# Changing a minibinder against a FitA-like protein

The target is a FitA-like ribbon-helix-helix domain-containing protein from Desulfovibrionaceae.

Target sequence: MPTITIRNIDEPTVKALKALAKERGIPYNSVEELLRREIATLTQTEDASGSDLPITLYMTPALPRHYVAEREDGSRWLVLSTTTGKQAWASASEYKGNYDLERLPAYMAKLYLPED

Starting binder: SRKLRRELRRKLRRFLMVAHMYNMAREAAENGPNPKEGAASAAALRKELLETFVEILDLYKAAQ

Predicted structure:
Amino acid sequence: MPTITIRNIDEPTVKALKALAKERGIPYNSVEELLRREIATLTQTEDASGSDLPITLYMTPALPRHYVAEREDGSRWLVLSTTTGKQAWASASEYKGNYDLERLPAYMAKLYLPED
Amino acid sequence: SRKLRRELRRKLRRFLMVAHMYNMAREAAENGPNPKEGAASAAALRKELLETFVEILDLYKAAQ
Repeated sequence: MPTITIRNIDEPTVKALKALAKERGIPYNSVEELLRREIATLTQTEDASGSDLPITLYMTPALPRHYVAEREDGSRWLVLSTTTGKQAWASASEYKGNYDLERLPAYMAKLYLPED
Repeated sequence: SRKLRRELRRKLRRFLMVAHMYNMAREAAENGPNPKEGAASAAALRKELLETFVEILDLYKAAQ
């Protein structure tokens, strides 16, 4: 299972994040600590094989702004990666591509559940 | 104040998800079968990452 960590972000991007915090007078480490706490919460979710979530998420670099969400009936939908939940589904369209898709971890799929 | 803290947590989780996808797109740009598409995805996700971080900073400050 891939692990979410802010330490794997490239140095130029981390430098940009630090600059944004400095511009606003906010200690970067304070926000980083909040992110670490949320990582712990997200990774404590049981996500063994056999999860019963009603959707599965996939991605491909060929679709830079979308995920492919597969529903229980096997239908596949494009959802914008910049939205979540009900909003993402309001603008979903049918996926008709044949790209090689990589399955995303189940805990990410939880962010795309319609309401529940 | 409770509404702001809930929104802050939502943005923190969004940031972490975007960071995960950004790392995957960068890997695809370096080692994937479609490196140009990986690079395009990484660029879009980097922009989203920075924008979400600004939202976090604004919410963090408002929630103080």

Every structure and binding outcome here is computed, and none has been measured.

## Round 1

Is M21V+R26Y+A44D predicted to help or hurt binding?

Neither, so the starting binder remains the template, the best design so far. V21 keeps target Y67 but loses target S81, and Y26 rests against target D10 without the arginine's salt bridge. D44 makes no lasting contact. New packing by binder M17 and H20 may offset the losses.

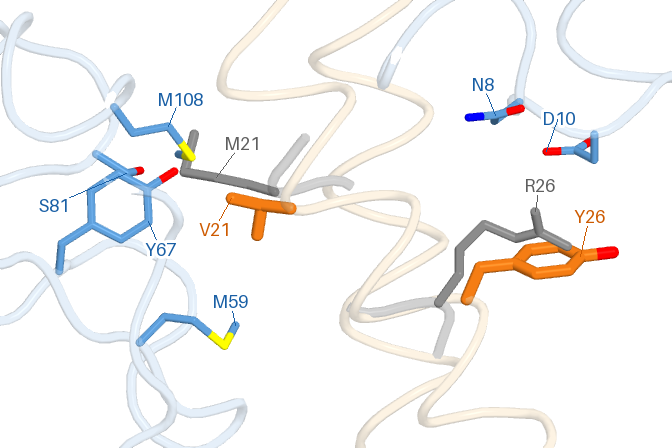
M21V+R26Y near target D10, Y67 and S81, with old side chains gray, new ones orange and target residues blue. In every panel, a dashed line is a polar contact in that particular model; the discussion ignores those that don't recur across predictions.

## Round 2

Does R14E+M17S+A19L+A43K improve predicted binding?

Yes, and this becomes the template. Where M17 lay against target M108 and L111, the small S17 hydrogen-bonds to target Y112 and the target S81 backbone, while its own backbone bonds to target Y67. L19 reaches target I6 and I9, adding hydrophobic contact. E14 trades hydrogen bonds to the target backbone for packing against target T83 and T84, and K43 has no steady partner. Positions 17 and 19 plausibly contribute, but no change is isolated.

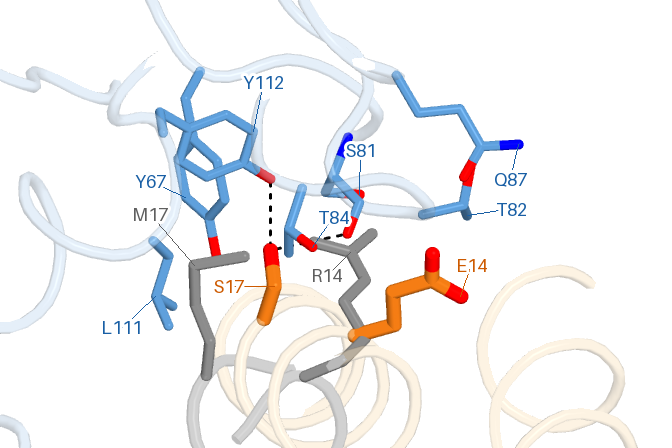
R14E+M17S near target Y67, S81, T84 and Y112.

## Round 3

Could L12R+S17Y+F53R give a tighter modelled hold?

No, a far looser one, and the template stays. The variant cannot be placed reliably, so only the old contacts offer clues. L12 covers target L34 and L35, and F53 sits among target L17, L20, Y28 and V31. Arginines would probably bury charge in these hydrophobic patches, and tyrosine may crowd the serine's site.

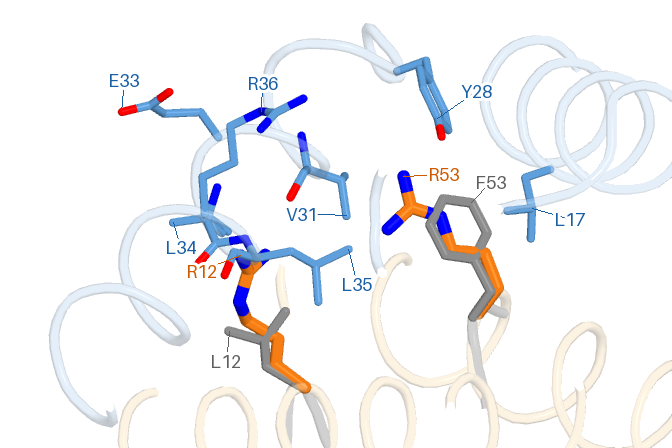
L12R+F53R laid onto the template's pose, near target L17, Y28, V31, L34 and L35.

## Round 4

Is R13I expected to improve, impair or maintain binding?

It likely impairs it, so R13 stays. Isoleucine still touches target L42 and L111 but cannot form the salt bridge to target E38. The backbone bond from binder S17 to target Y67 also disappears. Arginine seems to suit this site by supplying both a nonpolar stem and a charged tip.

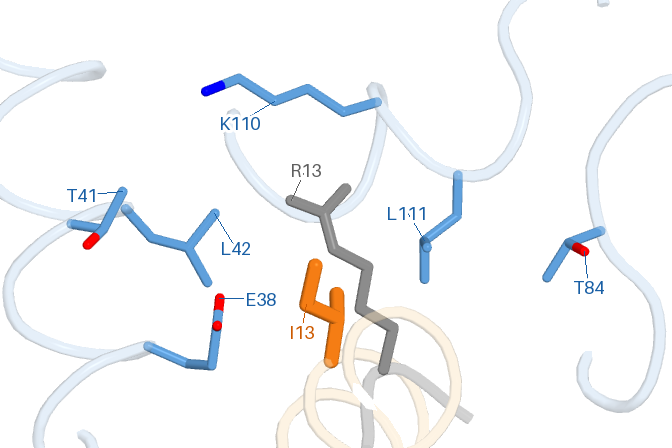
R13I near target E38, L42 and L111.

## Round 5

Where does E14W+R46H+E48I stand against the template in predicted binding?

Behind it, and it is dropped. W14 adds contact with target T82, H46 keeps the hydrogen bond to target T13, and I48 still meets target T82. However, binder S17 loses its bonds to target Y67, S81 and Y112. The bulky tryptophan, a helical turn away, may disturb them.

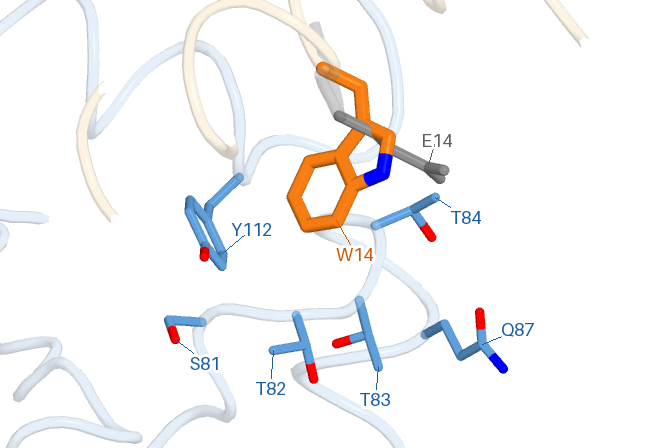
E14W near target T82, T83 and T84.

## Round 6

Relative to the template, would L57M be expected to raise or lower binding?

Raise it, most likely, and M57 is carried forward. Methionine touches the same target residues as leucine: L20, A21, R24 and I26. Binder K61 also gains packing against target I26. The longer, flexible side chain may fit this largely nonpolar surface more closely.

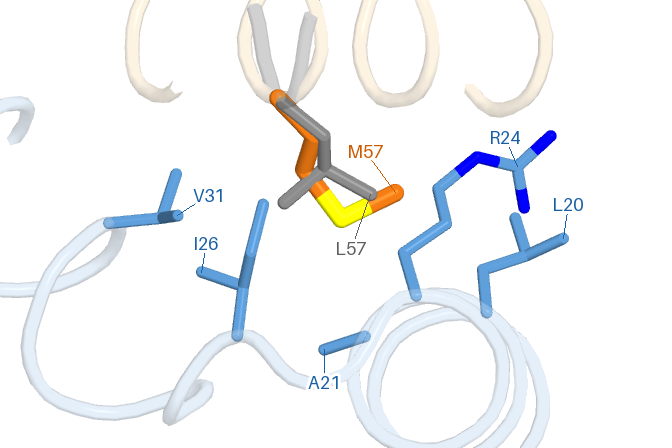
L57M near target L20, A21, R24 and I26.

## Round 7

Does S41E help or hurt computed binding?

Neither, so S41 stays. Glutamate keeps contact with target P64 and adds a salt bridge to target R65. That pairing may only just repay the cost of taking both charges out of water.

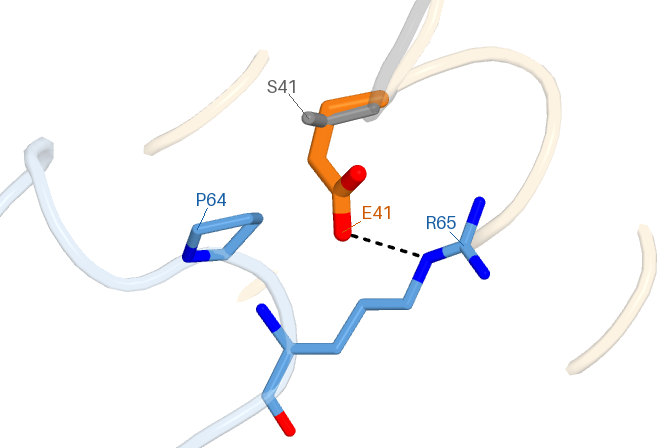
S41E beside target P64 and R65.

## Round 8

Does R2K+R9K+M24A improve modelled binding?

Yes, and all three enter the template. Position 2 has no stable contact either way. K9 still touches target E38 but loses the salt bridge, and A24 keeps contact with target M59. Elsewhere, binder R10 gains a hydrogen bond to target Q87, and binder L12 meets target E38. The helix may settle differently, but the contacts do not single out a cause.

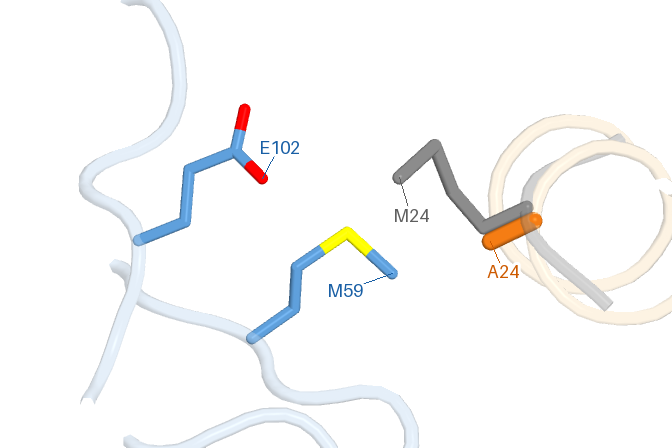
M24A near target M59 and E102.

## Round 9

Could L8Q tighten the predicted hold?

No, the hold stays similar, and the template is unchanged. Both leucine and glutamine merely graze target L34, which suggests a peripheral position that tolerates a polar side chain.

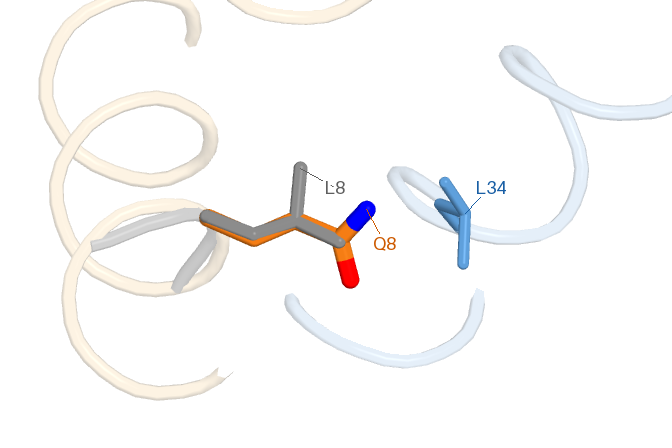
L8Q beside target L34.

## Round 10

Is L12F+R26A+L50A+K61Y predicted to improve, impair or maintain binding?

It likely impairs it severely, and is discarded. F12 keeps the leucine's partners, but A26 loses the salt bridge to target D10, and A50 gives up most packing against target A16, L17 and L20. Y61 loses the hydrogen bond to the target R24 backbone. Round 1 lost the same salt bridge without an overall penalty, so the other losses may matter more.

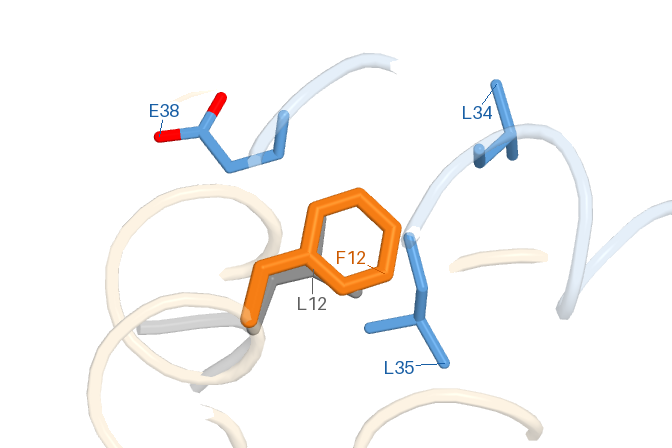
L12F near target L34, L35 and E38.

## Round 11

Where does S17I fall relative to the template in computed binding?

Far behind, so S17 stays. Isoleucine lies against target Y67, M108 and L111, but the hydrogen bonds to target Y67, S81 and Y112 vanish. Binder R10 also loses target Q87. This change isolates position 17, where extra hydrophobic contact apparently cannot replace a small hydrogen-bonding residue.

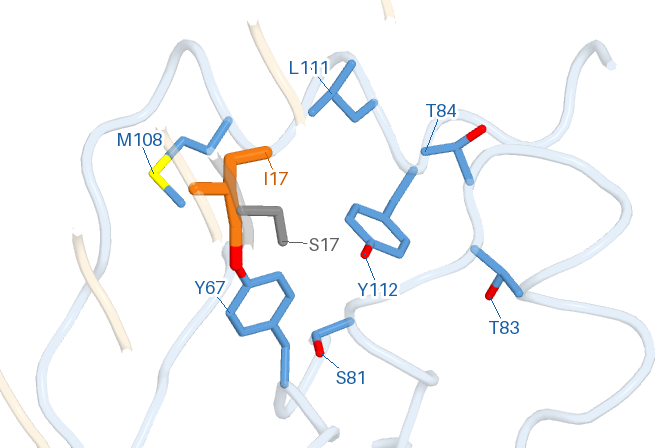
S17I near target Y67, S81, M108, L111 and Y112.

## Round 12

Would E14Q+S17I+S41A be expected to raise or lower binding?

Lower it sharply, most likely, and the template stands. Q14 shifts to a hydrogen bond with the target T82 backbone, and A41 still touches target P64. I17 again lacks the serine's bonds, which, judging by round 11, could account for the drop.

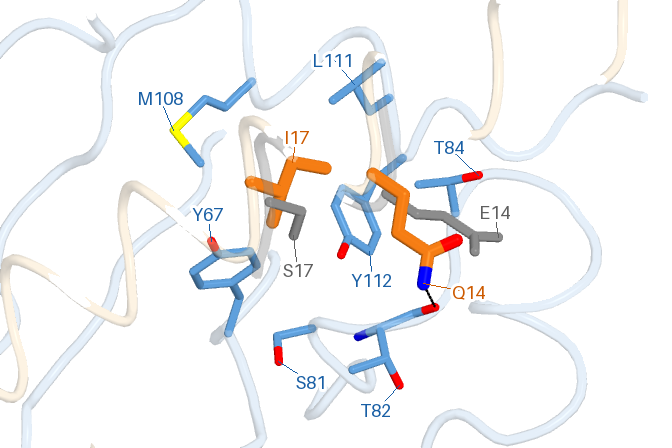
E14Q+S17I near target Y67, T82 and Y112.

## Round 13

Is S17Q+E48N+L49S predicted to help or hurt binding?

It hurts greatly and is dropped. Q17 keeps a hydrogen bond to target Y112 but loses those to target Y67 and S81. N48 lets go of target T82, while position 49 remains marginal. Polarity alone seems insufficient at position 17, though the accompanying changes may share the blame.

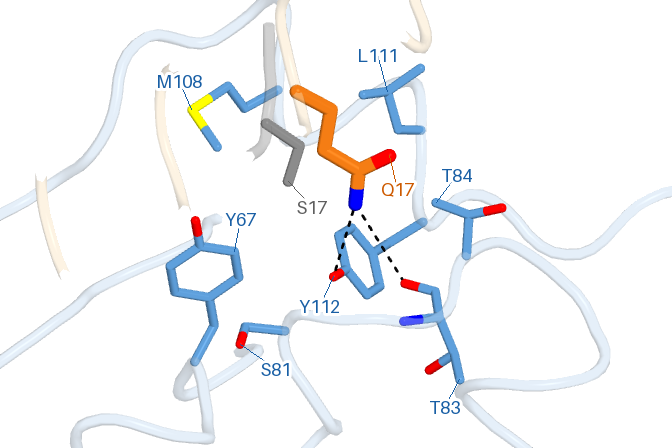
S17Q near target Y67, S81 and Y112.

## Round 14

Does R10Q improve computed binding?

No, it is roughly neutral, so R10 stays. Glutamine replaces the hydrogen bond to target Q87 with one to target T84, apparently an even exchange between polar partners.

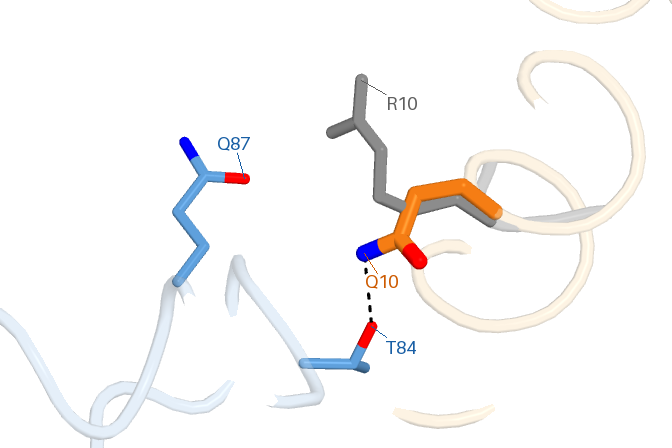
R10Q near target T84 and Q87.

## Round 15

Could L8F+R13I+K61L give a tighter predicted hold?

No, a much looser one, and the template remains. F8 gains packing against target L34, but I13 loses the salt bridge to target E38, and L61 cannot bond to the target R24 backbone as lysine did. R13I was already unfavorable alone, and losing the lysine's bond may deepen the penalty.

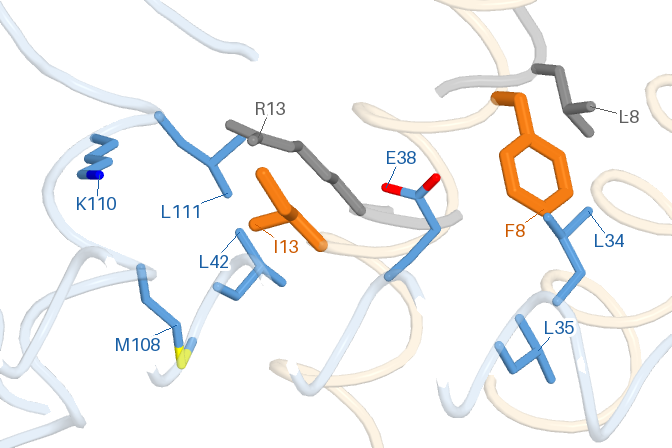
L8F+R13I near target L34, E38, L42 and L111.

## Round 16

Is R10K+E14R+D58N expected to improve, impair or maintain binding?

It likely impairs it, and is set aside. K10 loses the hydrogen bond to target Q87 without a replacement. R14 leaves target T83 and T84 to bond with the target T82 backbone. N58, like aspartate, only brushes target R24. The changes at 10 and 14 seem the likelier causes, but cannot be separated.

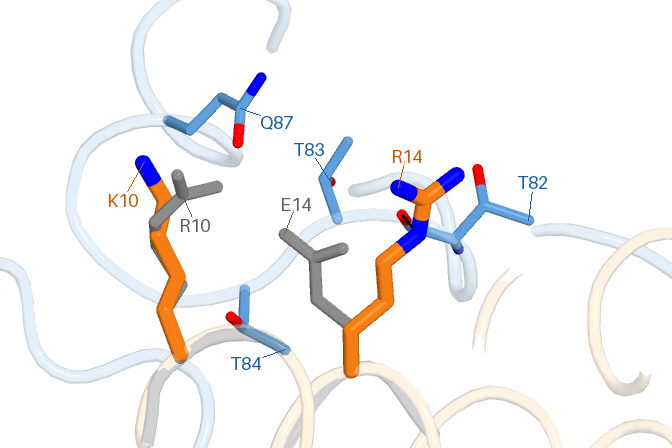
R10K+E14R near target T82, T83, T84 and Q87.

## Round 17

Where does L19I stand against the template in modelled binding?

Behind it, so L19 stays. Isoleucine keeps target I6 and I9 and adds target T5, so its own contacts do not explain the decline. Binder L16 shifts off target L35, hinting that branching close to the backbone disturbs neighboring packing.

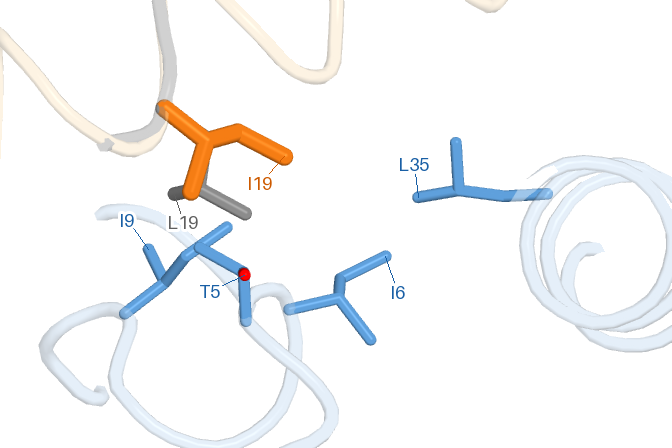
L19I near target T5, I6, I9 and L35.

## Round 18

Would L16F+S17M+L50I be expected to raise or lower binding?

Lower it greatly, most likely, so the template is kept. F16 retains target L35 and I39. M17 keeps the backbone bond to target Y67 but has no hydroxyl for target S81 and Y112. I50 largely withdraws from target A16, L17 and L20. Both losses echo earlier unfavorable rounds and may contribute.

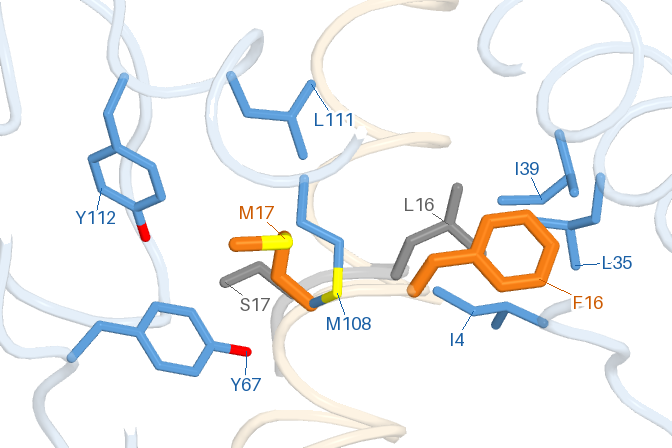
L16F+S17M near target L35, I39, Y67 and Y112.

## The resulting design and what the target favors

The best design comes from round 8 and is predicted to bind far better than the start. It carries R2K+R9K+R14E+M17S+A19L+M24A+A43K+L57M.

Final binder: SKKLRRELKRKLREFLSVLHMYNAAREAAENGPNPKEGAASAKALRKELLETFVEIMDLYKAAQ

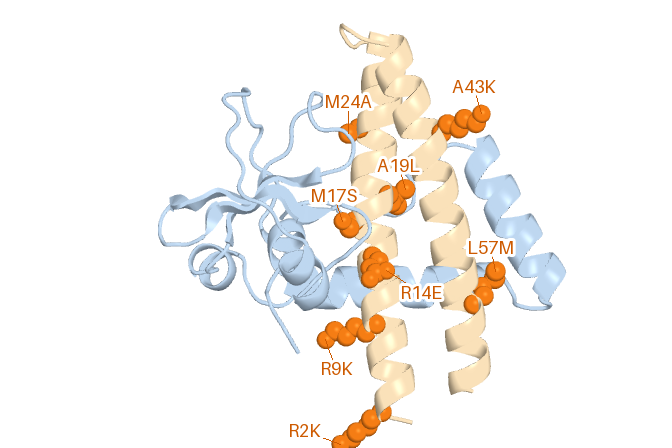
The final complex, with the target pale blue, the binder pale orange and side chains that differ from the start as orange spheres.

On the binder's first helix, the predictions most clearly favor a small hydrogen-bonding serine at 17, facing target Y67, S81 and Y112. They prefer arginine to isoleucine at 13, beside target E38, and leucine to isoleucine at 19, against target I6 and I9. Hydrophobic L12, F15 and L16 cover the patch around target L35. Position 10 accepts arginine or glutamine, while the support for E14 comes only from combined changes.

On the second helix, the predictions favor nonpolar L50, F53 and M57 around target L20, with K61 bonding to the target R24 backbone. Of these, only methionine's advantage is shown in isolation.

The predictions argue against larger residues at 17 and, less directly, against charges in the hydrophobic patches or replacing L50 or K61. An added contact, even a salt bridge, need not improve predicted binding, so any gain should be weighed against the hydrogen bonds and packing it may disturb.